Designing a minibinder against a Sulfolobus DUF6293 protein

The target is a DUF6293 domain-containing protein from Sulfolobus, possibly a single domain of it. Its site is mostly helical, with aromatic and aliphatic side chains bordered by lysines and a glutamate.

Target sequence: MEKMLEDRYIKEDFWLSGAAKYLISLYRLGGESNARKLIDYMSEHYGTSHTSFYSLTPVLKEKGYIEVIEDGRKKIVKLTDKGKKIAEKLSQFADEL

Starting 63-residue minibinder: MRERRRLERLIRAALELAAEIGDDPDEVEREIREILARNSGKGPREVVRYIIEILRRLVRALE

Predicted structure:
Amino acid sequence: MEKMLEDRYIKEDFWLSGAAKYLISLYRLGGESNARKLIDYMSEHYGTSHTSFYSLTPVLKEKGYIEVIEDGRKKIVKLTDKGKKIAEKLSQFADEL
Amino acid sequence: MRERRRLERLIRAALELAAEIGDDPDEVEREIREILARNSGKGPREVVRYIIEILRRLVRALE
Repeated sequence: MEKMLEDRYIKEDFWLSGAAKYLISLYRLGGESNARKLIDYMSEHYGTSHTSFYSLTPVLKEKGYIEVIEDGRKKIVKLTDKGKKIAEKLSQFADEL
Repeated sequence: MRERRRLERLIRAALELAAEIGDDPDEVEREIREILARNSGKGPREVVRYIIEILRRLVRALE
């Protein structure tokens, strides 16, 4: 029940783009996360593929919504101030639907 | 009632999101105002559908 990869989760999120799911997930994790934890969260809650995650990361970075910090072998993803404001509004929208 | 307040919150969220995305927030605001004027006689449940379409477009603009 807690770890569902069912169409039910995907159906509820059909209104959201992959980028929106990414930003919401990062926001729910506290605004900063190592990439492994974020990928696992998105896969569990939205069914996001690893391929989608890696393709979205450079796009969201280029648009100024996230920062990617490499700390040794670990990659840290962090919401920028702009990304946090957007993720907050997206989370409100998702809660209303 | 509840559905009217939900519509108002969704509109506010859409306008705030459009302002944050920055591509063409004035056009989105104008579009929402037109939807509200055109559908002034309809219940909030029917109007929510149009607001959701705008929100879907805004979230796609993130990519």

Binder helix 1 lies along the target from Lys85 to Glu96, while helix 3 reaches target Trp15 and Phe93 and ends near target Ala19 and Tyr65. All structures and effects on binding here are computed, not measured, and reflect how a predicted interface scores. Each design is compared with the template, the best design so far. Substitutions are always in the binder, and target residues are marked as such.

1. What does Val59Leu do in helix 3? Result: The design scores level with the template, which stays. Val59 makes a backbone hydrogen bond to target Ser17, whereas the longer leucine rests against target Trp15, Leu16 and Ala20. Binder Arg9 loses its salt bridge to target Glu96 and binder Leu10 leaves target Phe93, so gains and losses may cancel.

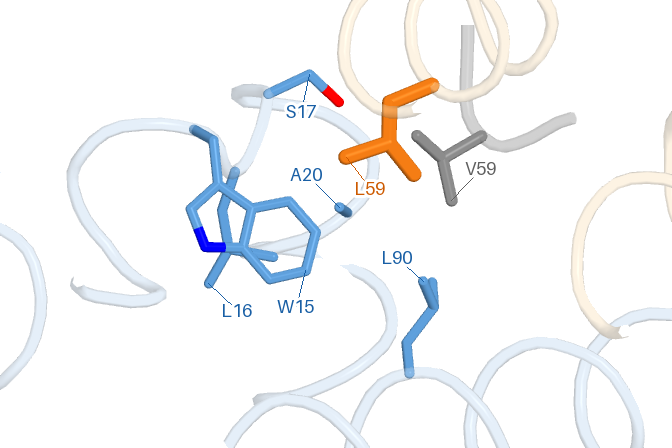
Val59Leu near target Trp15, Leu16, Ser17 and Ala20, with the old side chain gray, the new one orange and target residues blue. The close-ups each come from a single predicted structure, whose polar contacts are dashed; the description keeps to bonds found in a majority of the models.

2. How does Glu63Val fare at the C-terminus? Result: It scores about the same and is not kept. Glu63 hydrogen-bonds to the backbone of target Gly18 and Ala19 and touches target Leu56. Valine instead makes nonpolar contact with target Ala19 and Val59, which suggests that those hydrogen bonds are replaceable.

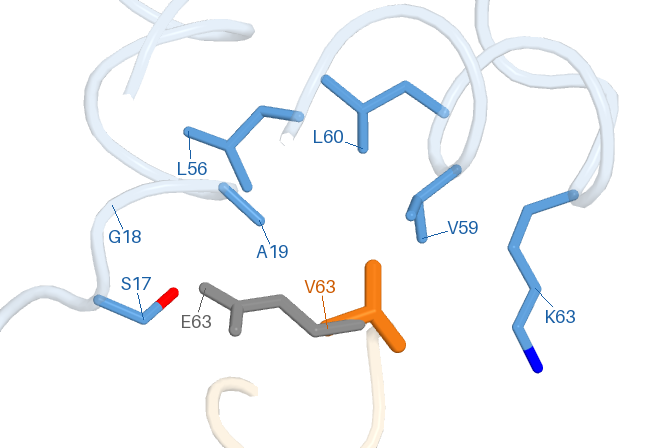
Glu63Val beside target Gly18, Ala19, Leu56 and Val59.

3. What follows from Leu17Tyr in helix 1? Result: The design scores below the template. Leu17 sits against target Lys89 and Leu90, and tyrosine also reaches target Ile86 and Phe93. However, binder Leu62 loses target Ile86, and binder Ala61 loses its backbone hydrogen bond to target Lys63. The ring may crowd the end of helix 3.

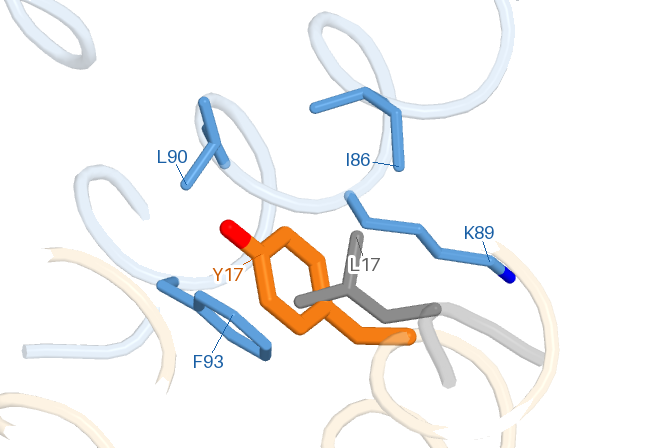
Leu17Tyr among target Ile86, Lys89, Leu90 and Phe93.

4. What about an acid at the same position, Leu17Glu? Result: It scores far below the template. Where leucine had defined contacts, the variant has no reliably predicted placement. Glutamate could in principle pair with target Lys89, but burying a charge beside target Leu90 probably costs more.

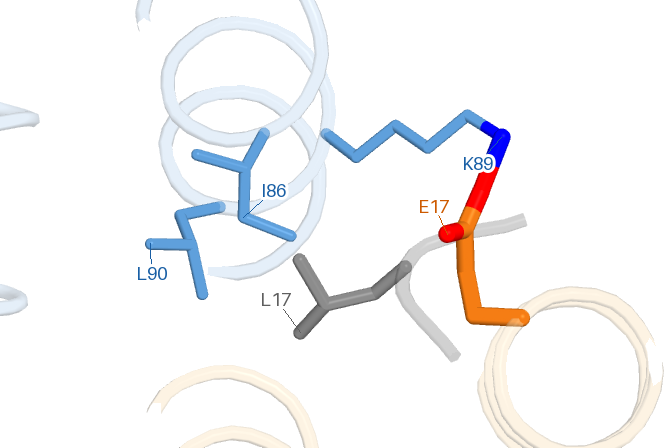
Leu17Glu with target Ile86, Lys89 and Leu90.

5. How does Leu10Gln + Leu17Phe + Leu62Arg compare? Result: The combination falls far below the template, and its binding mode is uncertain. Besides Leu17, it replaces Leu10, which touches target Phe93, and Leu62, which nestles among target Ala19, Ala20, Leu23, Tyr65 and Ile86. Glutamine and arginine seem ill suited to those nonpolar surfaces, but no single substitution can be blamed.

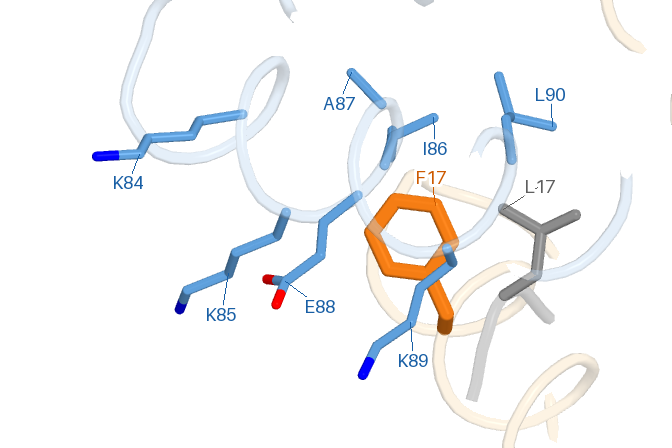
Leu17Phe laid onto the earlier design's pose, near target Ile86, Lys89 and Leu90.

6. What happens with Glu20Arg + Leu55Ala + Glu63Ser? Result: This design scores below the template and cannot be placed with confidence. Arginine brings positive charge to where Glu20 meets target Lys85, alanine shortens a side chain lying on target Phe93, and serine has less reach toward the backbone of target Gly18 and Ala19. Any of these could contribute.

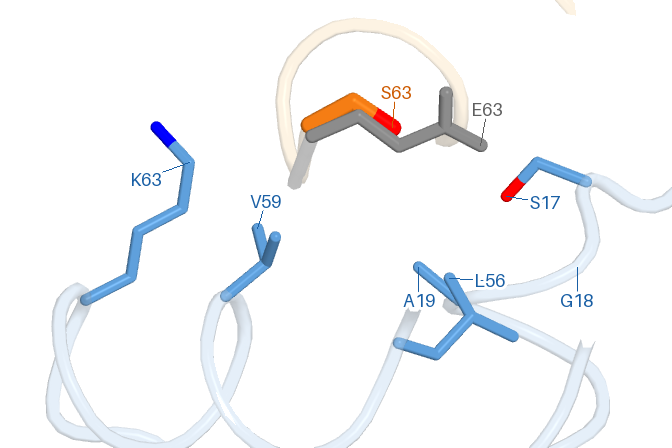
Glu63Ser near target Gly18, Ala19 and Leu56.

7. What does a basic side chain, Leu17Lys, do? Result: It scores far below the template, with no dependable pose. Both charges tried here fare poorly, and tyrosine less so. The likely explanation is that the surface around target Leu90 prefers a nonpolar side chain of moderate size.

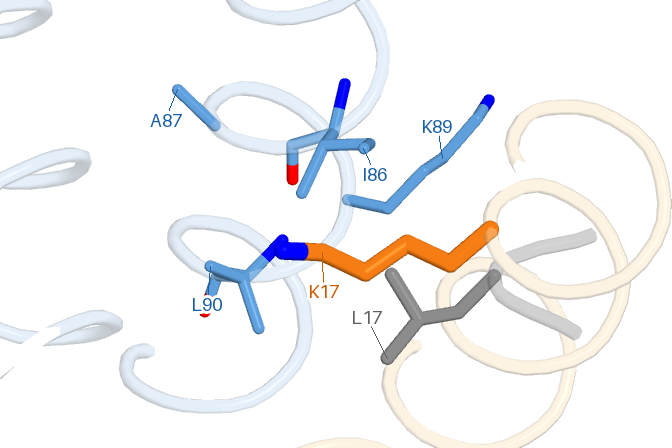
Leu17Lys laid onto the earlier design's pose, beside target Ile86, Lys89 and Leu90.

8. How does Leu62Asp fare at the end of helix 3? Result: The design lands far below the template, and its position on the target is unresolved. Leucine fills the largely nonpolar pocket lined by target Ala19, Ala20, Leu23, Tyr65 and Ile86. Aspartate would presumably have to shed water there without finding a compensating charge.

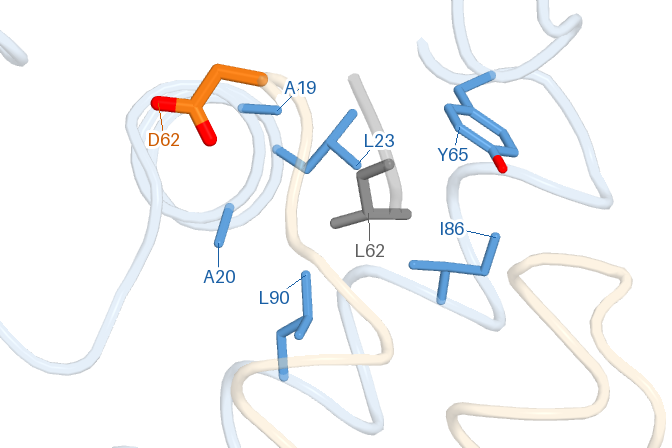
Leu62Asp laid onto the earlier design's pose, among target Ala19, Ala20, Leu23, Tyr65 and Ile86.

9. What is the effect of Glu53Gly in helix 3? Result: It scores above the template and is carried forward. Neither residue has a lasting contact with the target, so direct contacts do not explain the gain. Nearby, binder Leu55 now meets target Trp15, and binder Arg56 hydrogen-bonds to the backbone of target Phe14. Glycine may let the helix settle differently.

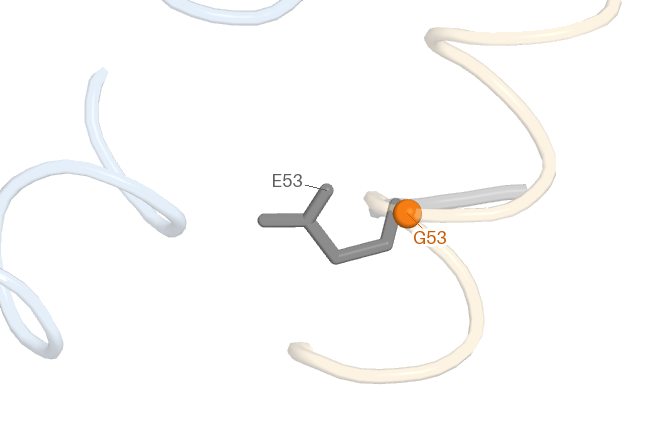
Glu53Gly, with the old binder laid onto the new pose and no target residue close enough to draw.

10. What comes of Leu10Trp + Ile52Thr + Ala61Trp? Result: The design scores far below the template, and no clear pose emerges. In the template, Leu10 touches target Phe93, Glu96 and Leu97, Ile52 touches target Ile10, Trp15 and Leu97, and Ala61 makes a backbone hydrogen bond to target Lys63. The tryptophans may be too bulky, or threonine too polar, but these effects cannot be separated.

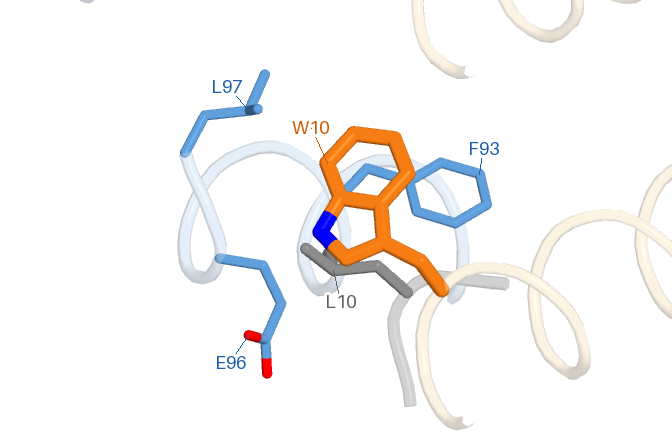
Leu10Trp beside target Phe93, Glu96 and Leu97.

11. How does Ile21Phe in helix 1 compare? Result: It comes in far below the template. Ile21 leans on target Ile86, while the variant gives no trustworthy arrangement to inspect. A rigid ring may not fit that space, or may disturb the binder's own packing.

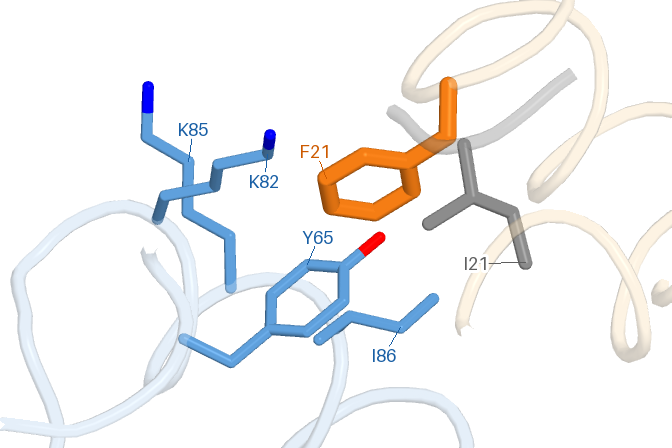
Ile21Phe near target Tyr65, Lys82, Lys85 and Ile86.

12. What does Leu10Arg + Leu55Glu + Leu62Ile do? Result: This design scores far below the template, with its placement in doubt. Charges replace leucines that cover target Phe93 and, in the case of Leu55, target Trp15, which plausibly spoils nonpolar packing. Isoleucine also changes the shape offered to the pocket at target Tyr65, though its own effect is unknown.

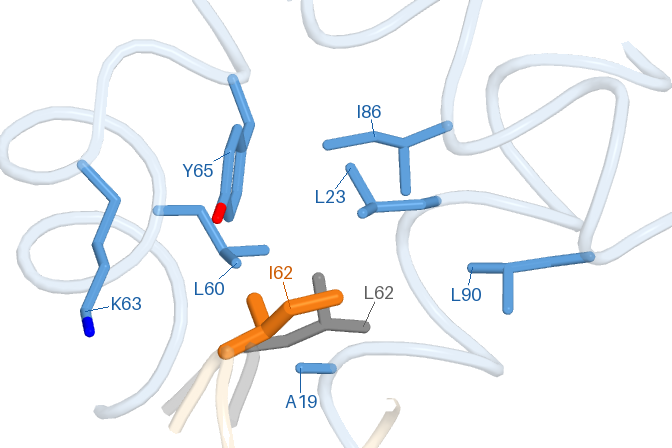
Leu62Ile laid onto the earlier design's pose, among target Ala19, Leu23, Tyr65 and Ile86.

13. What happens with Ala13Leu in helix 1? Result: The design scores above the template and replaces it. Alanine touches only target Phe93, whereas leucine spans target Lys89, Gln92 and Phe93, apparently filling spare room. Binder Ile52 and Val59 also reach that ring, and binder Arg6 gains a salt bridge to target Glu96, although some packing on target Leu97 and Trp15 is lost.

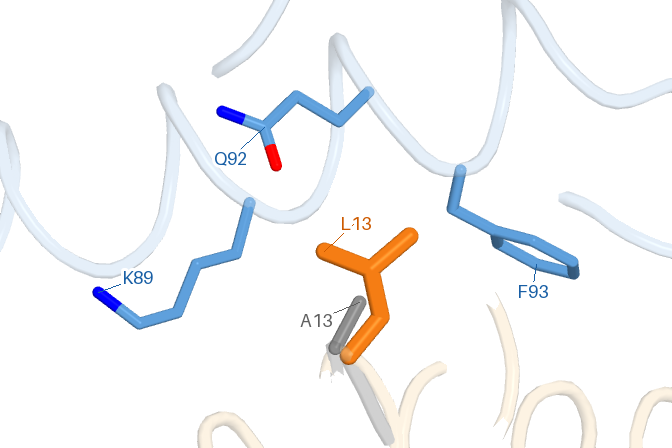
Ala13Leu with target Lys89, Gln92 and Phe93.

14. How does Ile52Val fare in helix 3? Result: It scores on a par with the template, so isoleucine stays. Both side chains lie against target Trp15 and Phe93. Valine is also branched and nonpolar, and the extra carbon of isoleucine seems to add little.

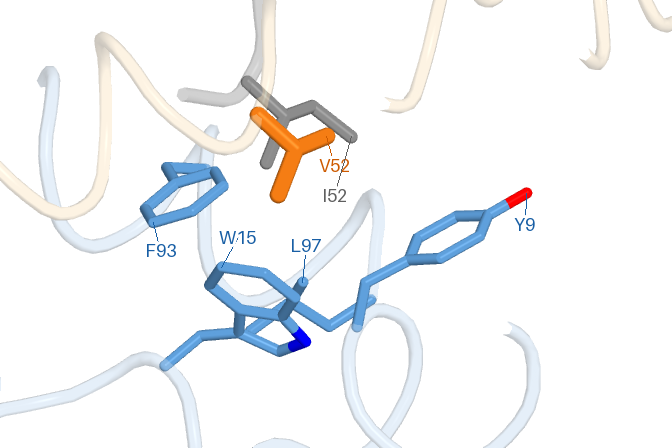
Ile52Val near target Trp15, Phe93 and Leu97.

15. What follows from Arg9Leu in helix 1? Result: The score drops below the template's. Leucine touches target Glu96 but cannot form arginine's salt bridge, and binder Arg6 loses its own salt bridge and hydrogen bond to that residue. New packing elsewhere, including binder Leu10 on target Leu97, apparently does not make up for the lost charge pairing.

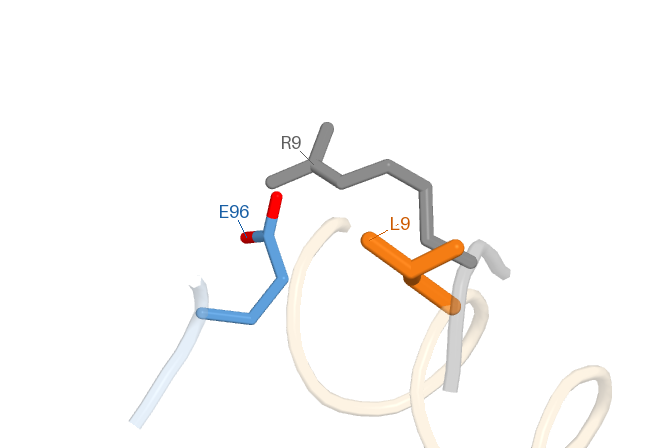
Arg9Leu beside target Glu96.

16. What does Leu62Tyr do? Result: It scores far below the template. Tyrosine hydrogen-bonds to target Tyr65 and touches target Ile86, but gives up leucine's contacts with target Ala19, Ala20, Leu23 and Leu90. Together with Leu62Asp, this suggests that the pocket needs an aliphatic side chain that fits, and that a hydrogen bond is a poor exchange.

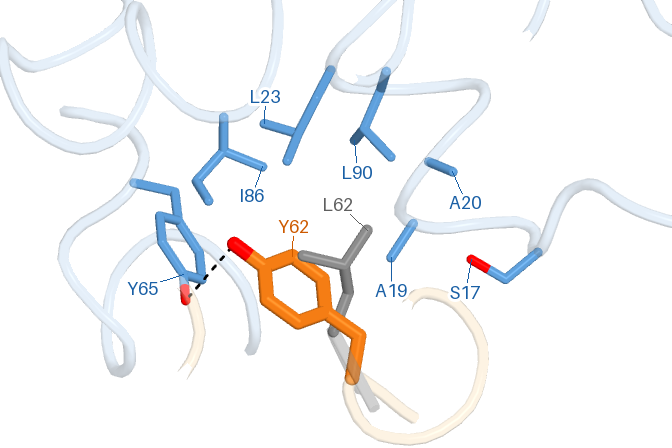
Leu62Tyr among target Ala19, Ala20, Leu23, Tyr65, Ile86 and Leu90.

17. How does Glu20His + Ile21Leu + Ile52Tyr compare? Result: The combination scores below the template. His20 and Leu21 keep their predecessors' contacts around target Lys85 and Ile86. Tyr52 retains target Trp15 and Phe93, adds target Leu97 and hydrogen-bonds to the backbone of target Glu96, while binder Leu10 loses target Phe93. That loss may matter, but the contacts do not single out a cause.

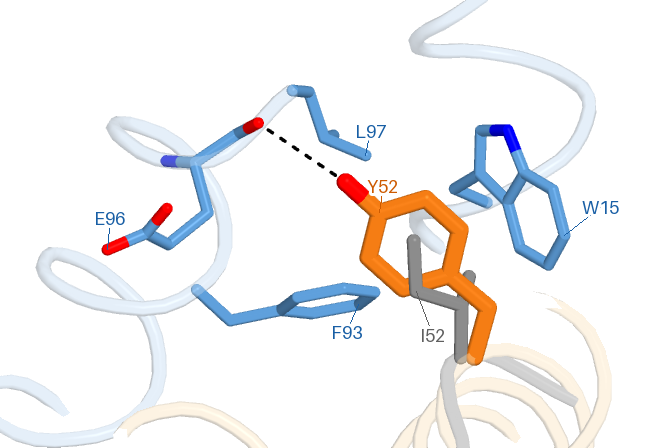
Ile52Tyr with target Trp15, Phe93, Glu96 and Leu97.

18. What comes of Tyr50Ala + Leu55Met + Glu63Asp? Result: This design scores above the template, and all three substitutions are carried forward. Position 50 has no stable target contact before or after. Flexible Met55 reaches target Trp15 as well as Phe93, while the shorter Asp63 loses the hydrogen bond to target Ala19 and only grazes the surface. Binder Ile51 also gains target Phe93. Better coverage of the aromatic rings is a plausible reason, but the credit belongs to the set.

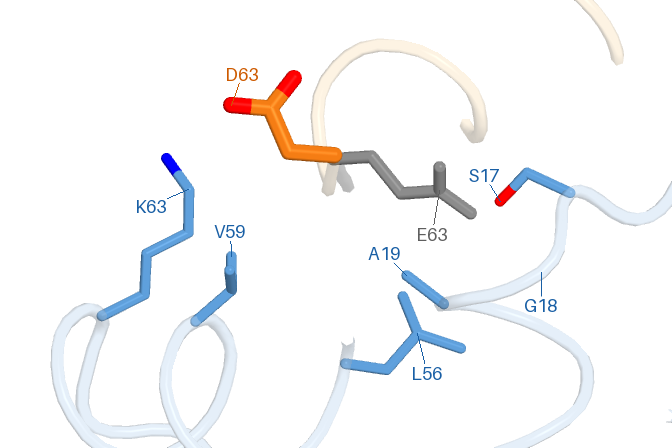
Glu63Asp near target Ala19, Leu56, Val59 and Lys63.

19. What is the effect of Glu20Met + Val48Ile + Arg49Ala? Result: It scores about even with the template and is not kept. Met20 retains glutamate's contacts with target Lys85 and Lys89 and adds target Ile86, while binder Glu16 loses target Lys89. Position 48 still only brushes target Leu97, and position 49 has no steady partner, so these changes appear peripheral.

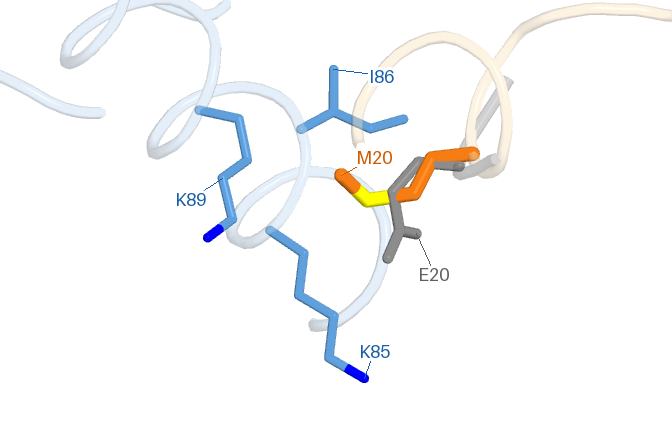
Glu20Met beside target Lys85, Ile86 and Lys89.

The best design overall is design 18, which carries Ala13Leu + Tyr50Ala + Glu53Gly + Leu55Met + Glu63Asp. It scores far above the starting design, and its interface is predicted with confidence.

Final sequence: MRERRRLERLIRLALELAAEIGDDPDEVEREIREILARNSGKGPREVVRAIIGIMRRLVRALD

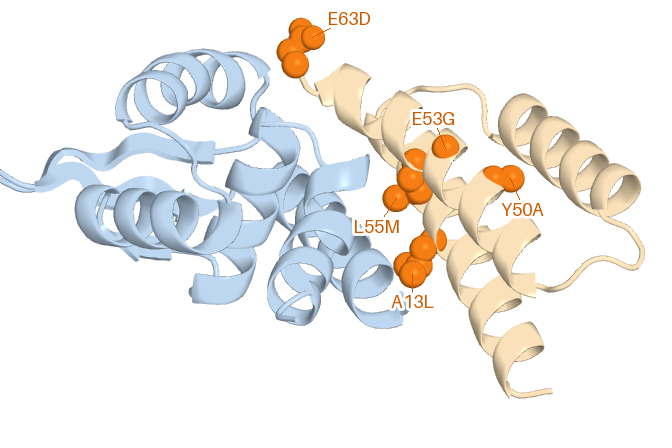
The final complex, with the target pale blue, the binder pale orange and side chains that differ from the start as orange spheres.

The predictions favor a binder that covers target Phe93 and Trp15 with medium-sized nonpolar side chains. Binder Leu10, Leu13, Ile51, Ile52, Met55 and Val59 do this in the final design. Leucine is preferred to alanine at position 13, while valine at 52 and leucine at 59 are tolerated. Leucine is also favored at binder position 17, against target Ile86 and Leu90, and at 62, against target Ala20, Tyr65 and Ile86.

Around this core, the predictions favor binder Arg9 paired with target Glu96, and glycine over glutamate at position 53, probably for an indirect reason. Binder Arg6 and Arg56 add modelled hydrogen bonds to the backbone of target Glu96 and Phe14, respectively. Binder positions 20 and 63 accept some variation.

For predicted binding, avoid charge or tyrosine in place of binder Leu17 and Leu62, phenylalanine at 21, and loss of the Arg9 salt bridge. Charged or polar residues at 10, 52 and 55 are also suspect, though they appear only in combinations. Added contacts are no guarantee of a better score when existing packing is displaced.